# Editing a nanobody against a DUF559 domain-containing protein

The binder covers a mostly helical surface of a DUF559 domain-containing protein from a Planctomycetia bacterium. Aromatic and charged side chains lie close together there, beside a loop bearing two arginines.

Target sequence: MKYSKLPRPPKSACQLARNLRNNMTESEWKLWGHIRRKQLGVRFKRQVPIGNYIVDFFALEIGLVVEVDGSQHFSEKGEQKDKIRSNFLQDYGIKIARYANLEIFENIDGVVKDLVQIVNNMRTNEKSSPKLGRI

Starting nanobody: QVQLVESGGGLVQVGGSLRLSCVVSGSVDNVQYVGWYRQAPGKRREMVADIFRSGKKYYAGSVKGRFTISRDNAKKTSYLQMNNVKPEDTGVYYCRLLTEDSYWGQGTQVTVSS

Co-folded model of the target and the binder:
């Protein structure tokens, strides 16, 4: 697993991440309310810079990114940029789970159920490989 | 030292109505949303309704059109109006505030009888 060796973000990405943490959308706040404080069994951080990208939520322990996508992500342009970003993150062993705004607002229980399943599957795979300590 | 106290639970007949209240005491900053959740015995707690800082409201599909969430900022109170209740609405109802932290009430029992 390479997610502990993620590229350092530039200062501009760090500043943008700080601004985004102060200005999260309502759907991001709602999802955060259901994943914070290890509610799914792992710790998530919000608005995390990884290289030049900022991800909505990241569980470093298992290499999981969770993102809330608006309706604009269904456009052809949005799909291409999501693919490039996904390839970058996947090269570091990061899995990405994406949910539409409407799913967050109207089916949060279904979203949480799906995420619990993803987290459990990823933690089961982690048990087969001892983790190096981090200082 | 934020406390949330639900009230208004009890026994209600199928097709009837009930109004739940959640009073917030103490100082709380930057409330992002207020939510109502419910839990039936042996089931996971589920979202029922929420109202965001903007005033936007959302409902679970199972209660949409029957339940209404509202708030009274002067009284630091949120309400869940439950109309046309069904047996599947039985459970413990909790209110929640989401800020940088999360606060839960103690719950109030709602029992729908035929």
């Amino acid at each position: 697993m390479k997610y502990s060796k993620l590229p350092r973000p530039p200062k501009s990405a760090c500043q943008l991440a700080r601004n985004l943490r102060n200005n999260m959308t309502e759907s991001e706040w709602k999802l955060w309310g259901h994943i914070r404080r290890k509610q799914l069994g792992v710790r998530f951080k919000r608005q995390v810079p990884i290289g030049n990208y900022i991800v909505d939520f990241f569980a470093l322990e298992i290499g999981l990114v969770v993102e809330v996508d608006g309706s604009q992500h269904f456009s052809e342009k949005g799909e291409q940029k999501d693919k490039i970003r996904s390839n970058f993150l996947q090269d570091y062993g990061i899995k990405i789970a994406r949910y539409a705004n409407l799913e967050i607002f109207e089916n949060i229980d279904g979203v949480v159920k799906d995420l619990v399943q993803i987290v459990n599957n990823m933690r089961t795979n982690e048990k087969s490989s001892p983790k190096l300590g981090r200082i | 030292q934020v406390q949330l106290v639900e009230s208004g639970g009890g026994l209600v007949q199928v097709g009837g109505s009930l109004r739940l209240s959640c009073v917030v005491s103490g100082s709380v900053d930057n409330v992002q949303y207020v939510g109502w959740y419910r839990q039936a015995p042996g089931k996971r707690r589920e979202m029922v309704a929420d109202i965001f800082r903007s005033g936007k409201k959302y409902y679970a599909g199972s209660v949409k059109g029957r339940f209404t969430i509202s708030r009274d900022n002067a009284k630091k109170t949120s309400y869940l109006q439950m109309n046309n209740v069904k047996p599947e609405d039985t459970g413990v109802y909790y209110c929640r505030l989401l800020t940088e932290d999360s606060y839960w009430g103690q719950g109030t029992q709602v029992t729908v009888s035929s």

All structures and binding effects here are inferred by computation, not observed. Numbering runs sequentially along each chain rather than following an antibody scheme. Each mutant is made from, and compared with, the incumbent, meaning the best design so far. Edited residues always belong to the binder.

1. Q: Tyrosine 33 to valine changes a CDR1 residue that rests against target Lys30. What follows? A: The predicted effect is strongly negative, and the incumbent stays. No reliable bound arrangement emerges, perhaps because valine is too short to cover the lysine's hydrocarbon stem.

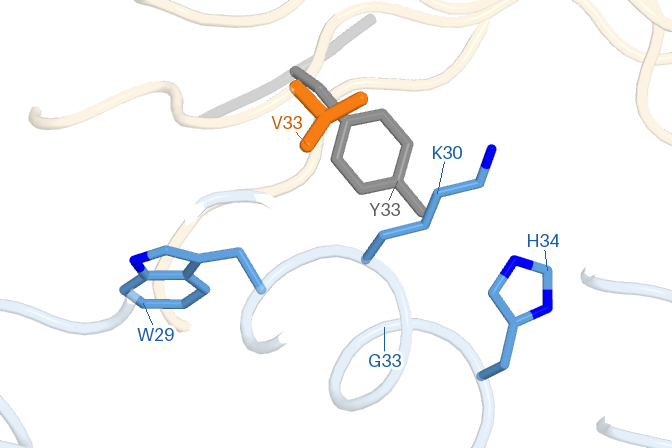
Tyrosine 33 to valine, with the old side chain gray, the new one orange, and target Trp29, Lys30, Gly33 and His34 blue. These views use one predicted model apiece and draw its polar contacts as dashes; the text follows the consensus of the predictions, so the two can differ.

2. Q: What does serine 102 to tryptophan do in CDR3, where the serine only grazes target Arg36? A: It has a large negative predicted effect and is dropped. The binder's placement becomes uncertain, suggesting little room for so bulky a ring.

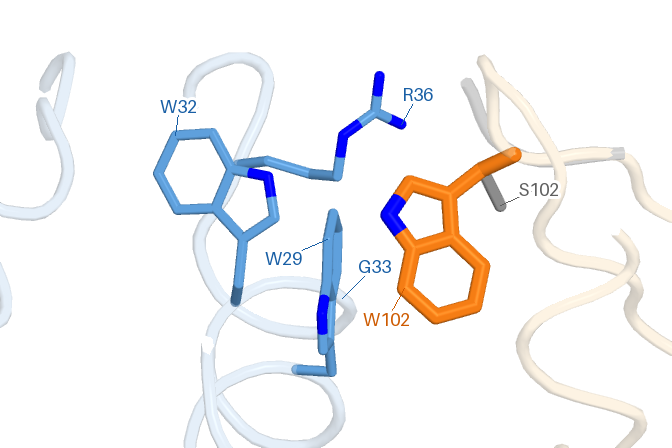
Serine 102 to tryptophan, overlaid on the earlier pose, near target Trp29, Trp32 and Arg36.

3. Q: In CDR1, Gln32 lies against target Trp29 and hydrogen-bonds to it. How does glutamine 32 to tyrosine fare? A: The prediction is sharply negative, so glutamine remains. No convincing complex forms, and a rigid ring may be unable to reproduce the flexible amide's bond.

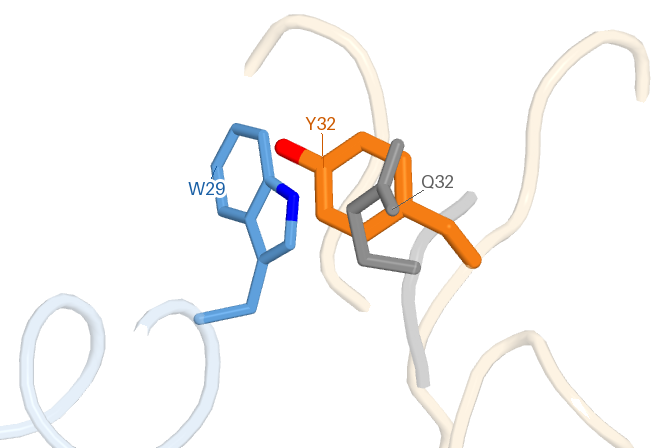
Glutamine 32 to tyrosine, overlaid on the earlier pose, beside target Trp29.

4. Q: Leu98 in CDR3 sits against target Trp29 and Gly33. What comes of leucine 98 to isoleucine? A: A strongly negative predicted effect rules it out. The mutant has no dependable pose. Size is unchanged, so branching next to the backbone may be the difficulty.

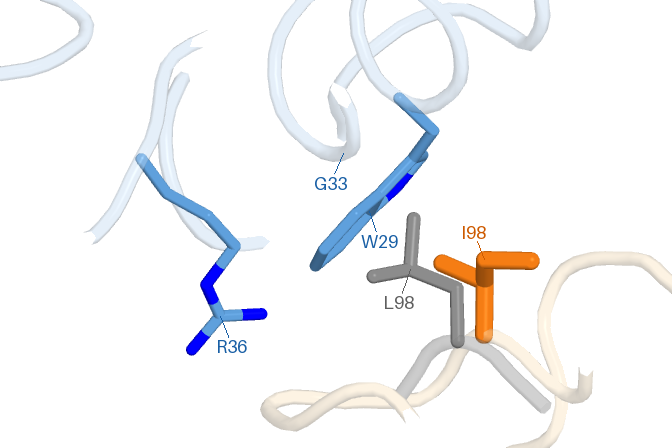
Leucine 98 to isoleucine, with target Trp29, Gly33 and Arg36.

5. Q: Phe52 in CDR2 touches target Glu26, Lys30 and Phe105. What about phenylalanine 52 to valine? A: The predicted effect is heavily negative, and phenylalanine stays. The complex cannot be modelled with confidence. Valine probably cannot span the two helical stretches that the ring bridges.

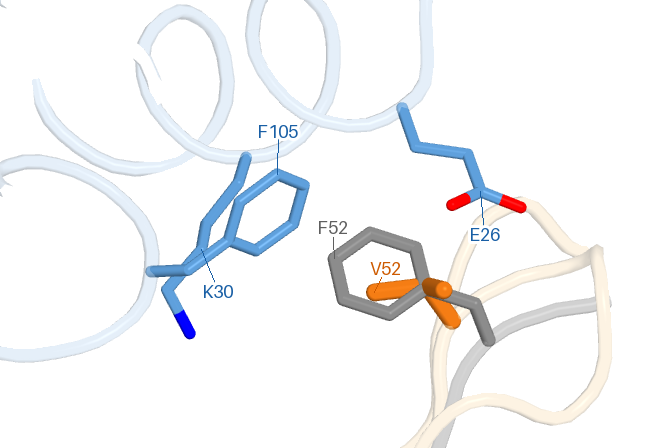
Phenylalanine 52 to valine, with target Glu26, Lys30 and Phe105.

6. Q: What happens when leucine 98 to tryptophan enlarges the side chain facing target Trp29 and Gly33? A: The edit is discarded for a large negative predicted effect. Its contacts are uncertain, but the double ring may be too big to settle against the helix.

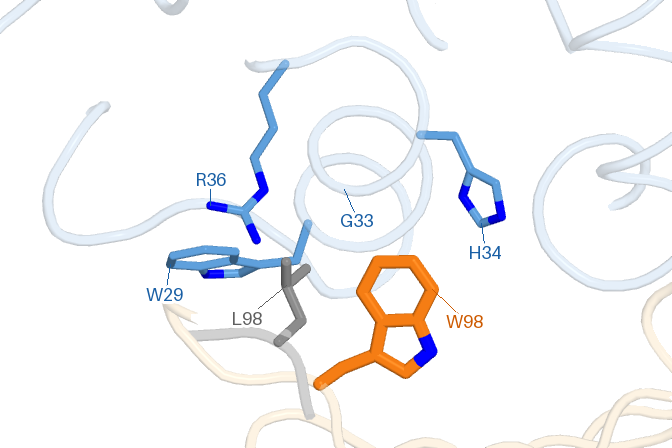
Leucine 98 to tryptophan, with target Trp29, Gly33, His34 and Arg36.

7. Q: Glutamine 32 to phenylalanine replaces the amide bonded to target Trp29 with a nonpolar ring. What results? A: The predicted effect is strongly negative, leaving the incumbent in place. As with tyrosine, no trustworthy pose appears, which suggests that an aromatic ring cannot substitute for glutamine's shape and hydrogen bond.

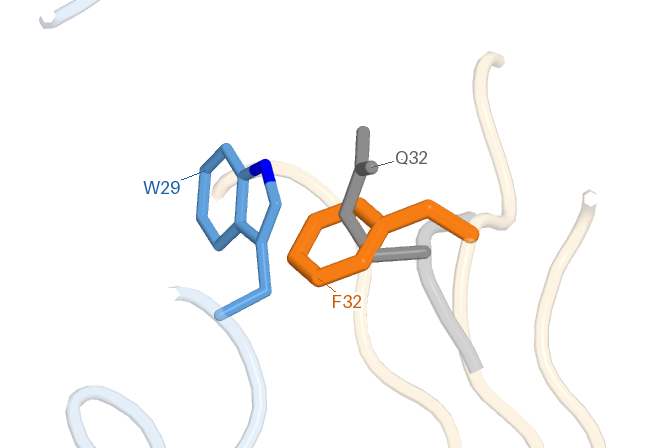
Glutamine 32 to phenylalanine, overlaid on the earlier pose, beside target Trp29.

8. Q: How does leucine 98 to valine, shortening the side chain against target Trp29 and Gly33, turn out? A: Negative in prediction, though less severely than the earlier edits here, and it is not kept. The binding geometry is unresolved. Valine shares isoleucine's early branch, which may suit this spot poorly.

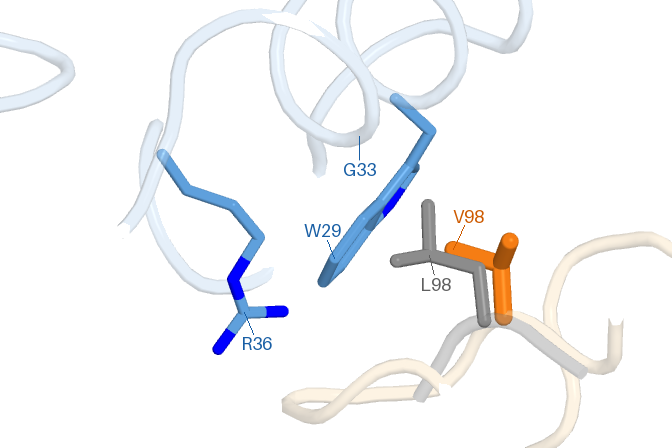
Leucine 98 to valine, with target Trp29, Gly33 and Arg36.

9. Q: Leucine 98 to phenylalanine puts a single ring where leucine meets target Trp29 and Gly33. What follows? A: The predicted effect is positive, and this mutant becomes the incumbent. Phe98 keeps both contacts and reaches target Trp32 and Arg36, while binder Glu100 gains contact with Trp29. Glycine has no side chain, so Gly33 probably leaves a shallow hollow that one flat ring fills well.

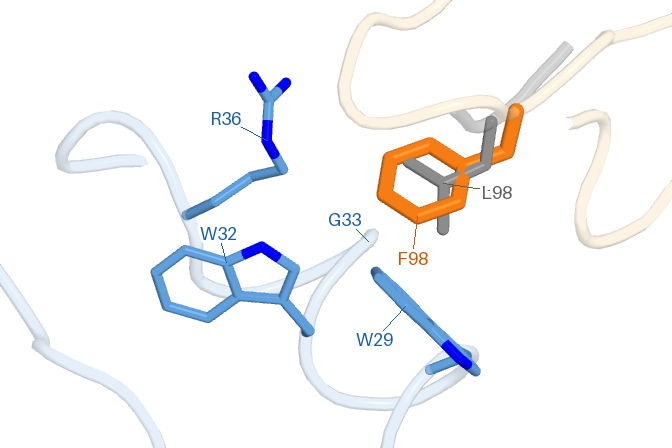
Leucine 98 to phenylalanine, with target Trp29, Trp32, Gly33 and Arg36.

10. Q: Glu100 in CDR3 touches target Trp29, hydrogen-bonds through its backbone to Arg36, and forms a salt bridge with Arg46. What does glutamate 100 to tryptophan do? A: Its predicted effect is sharply negative, so glutamate stays. No credible complex emerges. Trading a negative charge for bulk likely sits badly among the target's arginines.

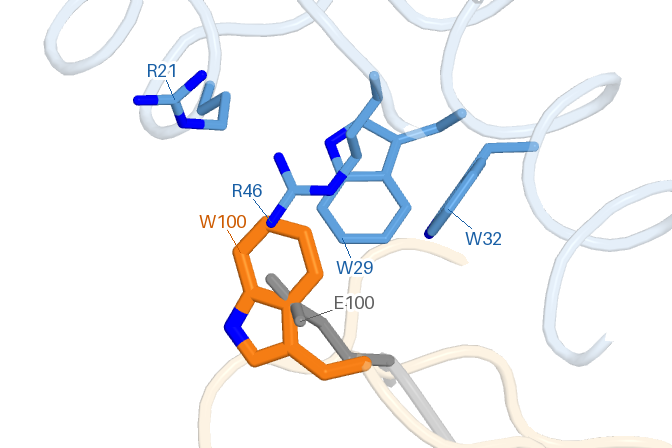
Glutamate 100 to tryptophan, with target Arg21, Trp29, Trp32 and Arg46.

11. Q: Ser54 in CDR2 hydrogen-bonds to target Glu26. How does serine 54 to asparagine compare? A: A large negative effect is predicted, and the edit is dropped. The binder cannot be placed reliably. Asparagine can also donate hydrogen bonds, but its extra length may spoil the geometry.

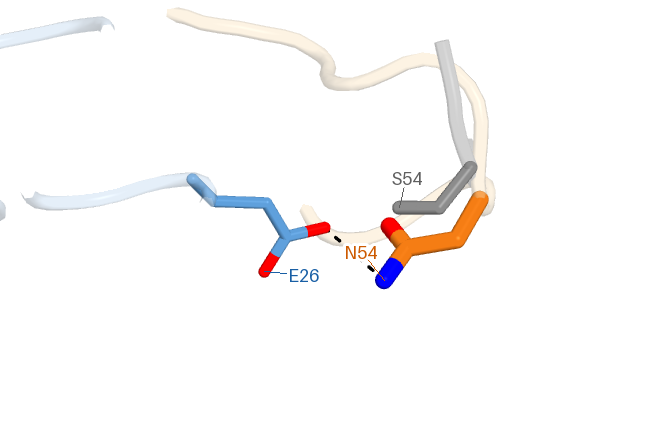
Serine 54 to asparagine, beside target Glu26.

12. Q: What comes of serine 102 to aspartate, at the position that just brushes target Arg36? A: The prediction is positive, and Asp102 joins Phe98 in the incumbent. The aspartate lies against Arg36, and binder Thr99 gains a backbone hydrogen bond to that arginine. Binder Asp101 loses its salt bridge to Arg36, and Glu100 its contact with target Trp29. A small acidic residue plausibly suits this basic loop, although it makes no salt bridge itself.

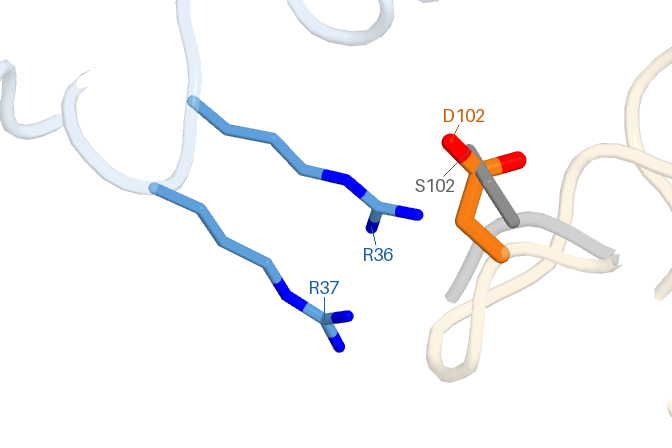
Serine 102 to aspartate, with target Arg36 and Arg37.

13. Q: Tyr59 in CDR2 scarcely reaches target Glu106. What does tyrosine 59 to phenylalanine change? A: The predicted effect is neutral, and the incumbent stands. Phe59 is equally peripheral, so the hydroxyl seems to matter little. Elsewhere, binder Glu100 loses its salt bridge to target Arg46.

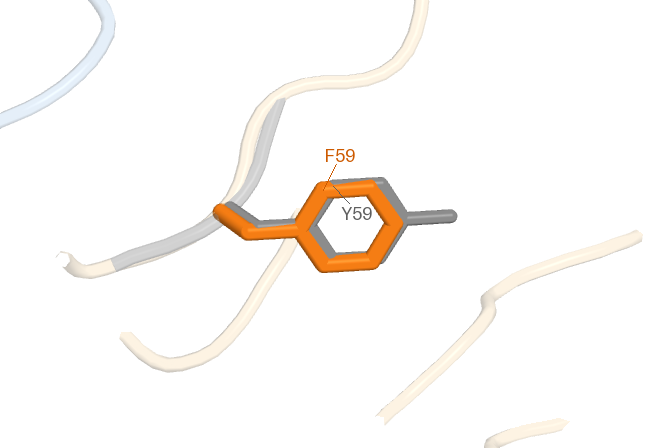
Tyrosine 59 to phenylalanine, with no target residue near enough to draw.

14. Q: With Asp102 present, the backbone of Glu100 bonds to target Arg36 and Arg37, and its side chain pairs with Arg46. How does glutamate 100 to tryptophan fare in this setting? A: Again the predicted effect is strongly negative, and it is rejected. No stable placement is identified. Since the previous mutant loses the Arg46 bridge without evident cost, bulk or a disturbed loop may matter more than that bridge.

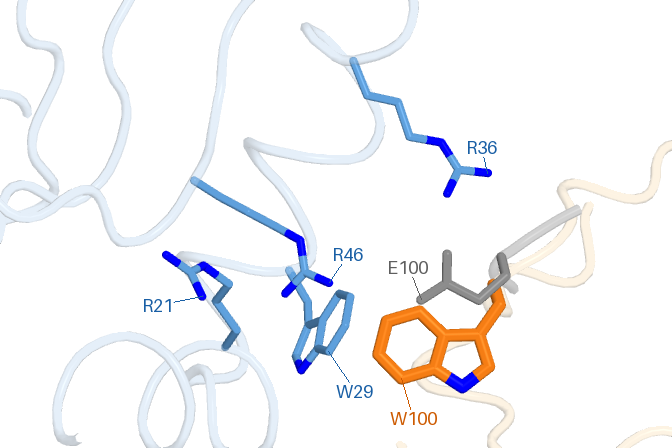
Glutamate 100 to tryptophan, with target Arg21, Trp29, Arg36 and Arg46.

15. Q: Tyr58 in CDR2 leans on target Phe105. What about tyrosine 58 to phenylalanine? A: The prediction is essentially unchanged, so tyrosine remains. Phe58 preserves the contact, suggesting that the ring does the work. Binder Lys56 gains a salt bridge to target Glu26, while binder Glu100 loses its bridge to Arg46.

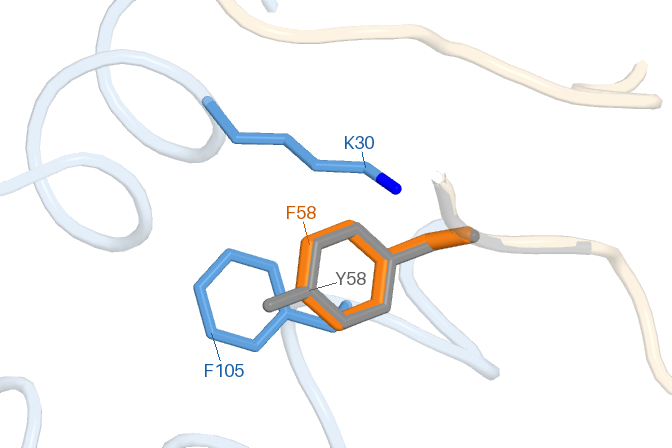
Tyrosine 58 to phenylalanine, with target Lys30 and Phe105.

16. Q: Tyrosine 33 to phenylalanine removes the hydroxyl from the ring against target Lys30. What results? A: A positive predicted effect carries Phe33 into the incumbent. The Lys30 contact persists, while binder Phe98 parts from target Trp29 and binder Glu100 loses its bridge to Arg46. These contacts do not explain the gain, though the hydroxyl may have been costly to bury.

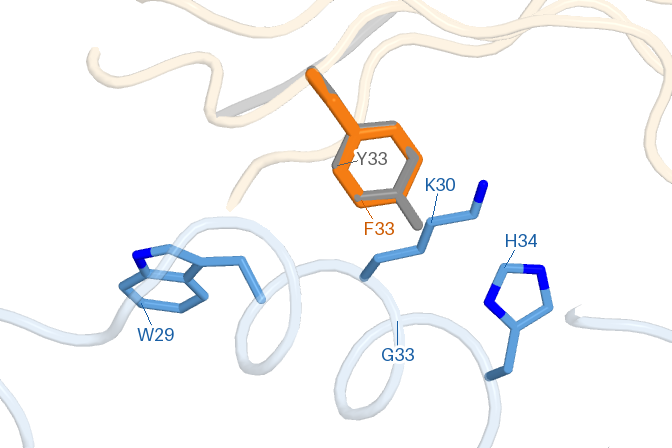
Tyrosine 33 to phenylalanine, with target Trp29, Lys30, Gly33 and His34.

17. Q: Phe98 now meets target Trp32, Gly33 and Arg36. What does the reversal, phenylalanine 98 to leucine, do? A: The predicted effect is negative, and phenylalanine is retained. Leucine touches Trp29, Gly33 and Arg36 but misses Trp32. Binder Glu100 regains its bridge to target Arg46 and loses its backbone bond to Arg37. Reaching Trp32 may be part of the ring's advantage.

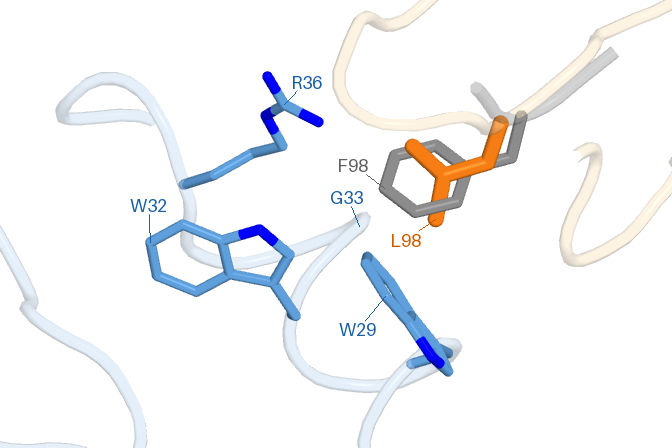
Phenylalanine 98 to leucine, with target Trp29, Trp32, Gly33 and Arg36.

18. Q: How does tyrosine 59 to histidine turn out, where the tyrosine skims target Glu106? A: The predicted effect is neutral, and the edit is not adopted. Histidine makes the same faint contact, consistent with a tolerant position at the rim. Binder Phe98 regains contact with target Trp29.

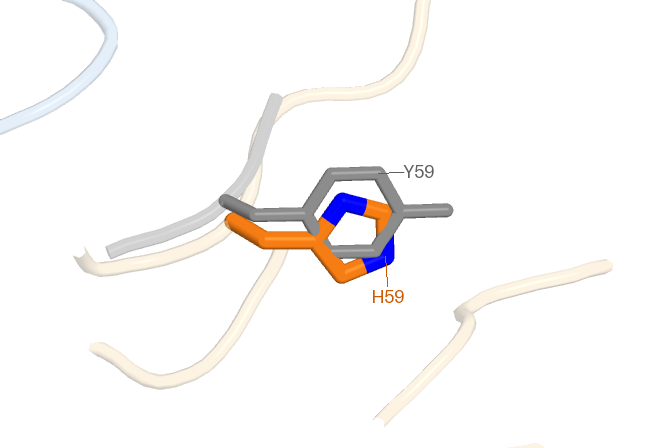
Tyrosine 59 to histidine, with no target residue near enough to draw.

The best design combines leucine 98 to phenylalanine, serine 102 to aspartate and tyrosine 33 to phenylalanine. Their predicted effect relative to the start is strongly positive, and the interface is modelled with moderate confidence.

Final nanobody: QVQLVESGGGLVQVGGSLRLSCVVSGSVDNVQFVGWYRQAPGKRREMVADIFRSGKKYYAGSVKGRFTISRDNAKKTSYLQMNNVKPEDTGVYYCRLFTEDDYWGQGTQVTVSS

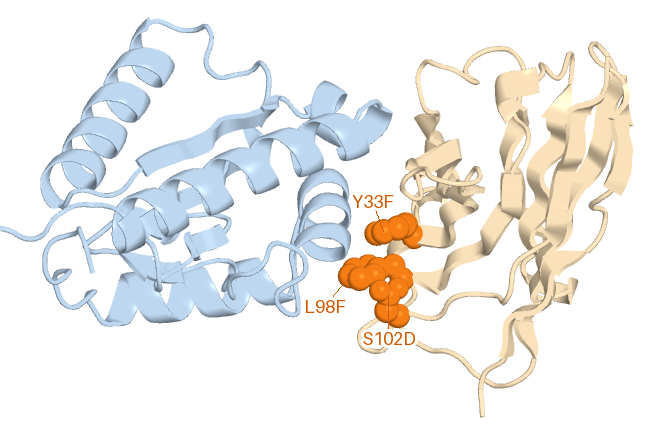
The whole final complex, with the target pale blue, the binder pale orange, and side chains that differ from the start as orange spheres.

Against this target, the predictions favor single aromatic rings on the helices: binder Phe98 over target Trp32 and Gly33, Phe33 against Lys30, Phe52 across Glu26, Lys30 and Phe105, and tyrosine or phenylalanine at 58 against Phe105. They also favor keeping the hydrogen bonds from binder Gln32 to target Trp29 and from Ser54 to Glu26.

Near target Arg36 and Arg37, they favor an acidic CDR3, with backbone bonds from Thr99 and Glu100. Aspartate is preferred at 102, although it is not among the final design's main contacts. Other modelled contacts are untested by edits, including binder Tyr37 with target His34, Met47 with Ile108, and the salt bridges from Asp50 to Lys30 and Lys64 to Glu106.

Binder position 59 tolerates phenylalanine or histidine. The predictions disfavor valine at 33 or 52, tyrosine or phenylalanine at 32, asparagine at 54, isoleucine or valine at 98, and tryptophan at 98, 100 or 102.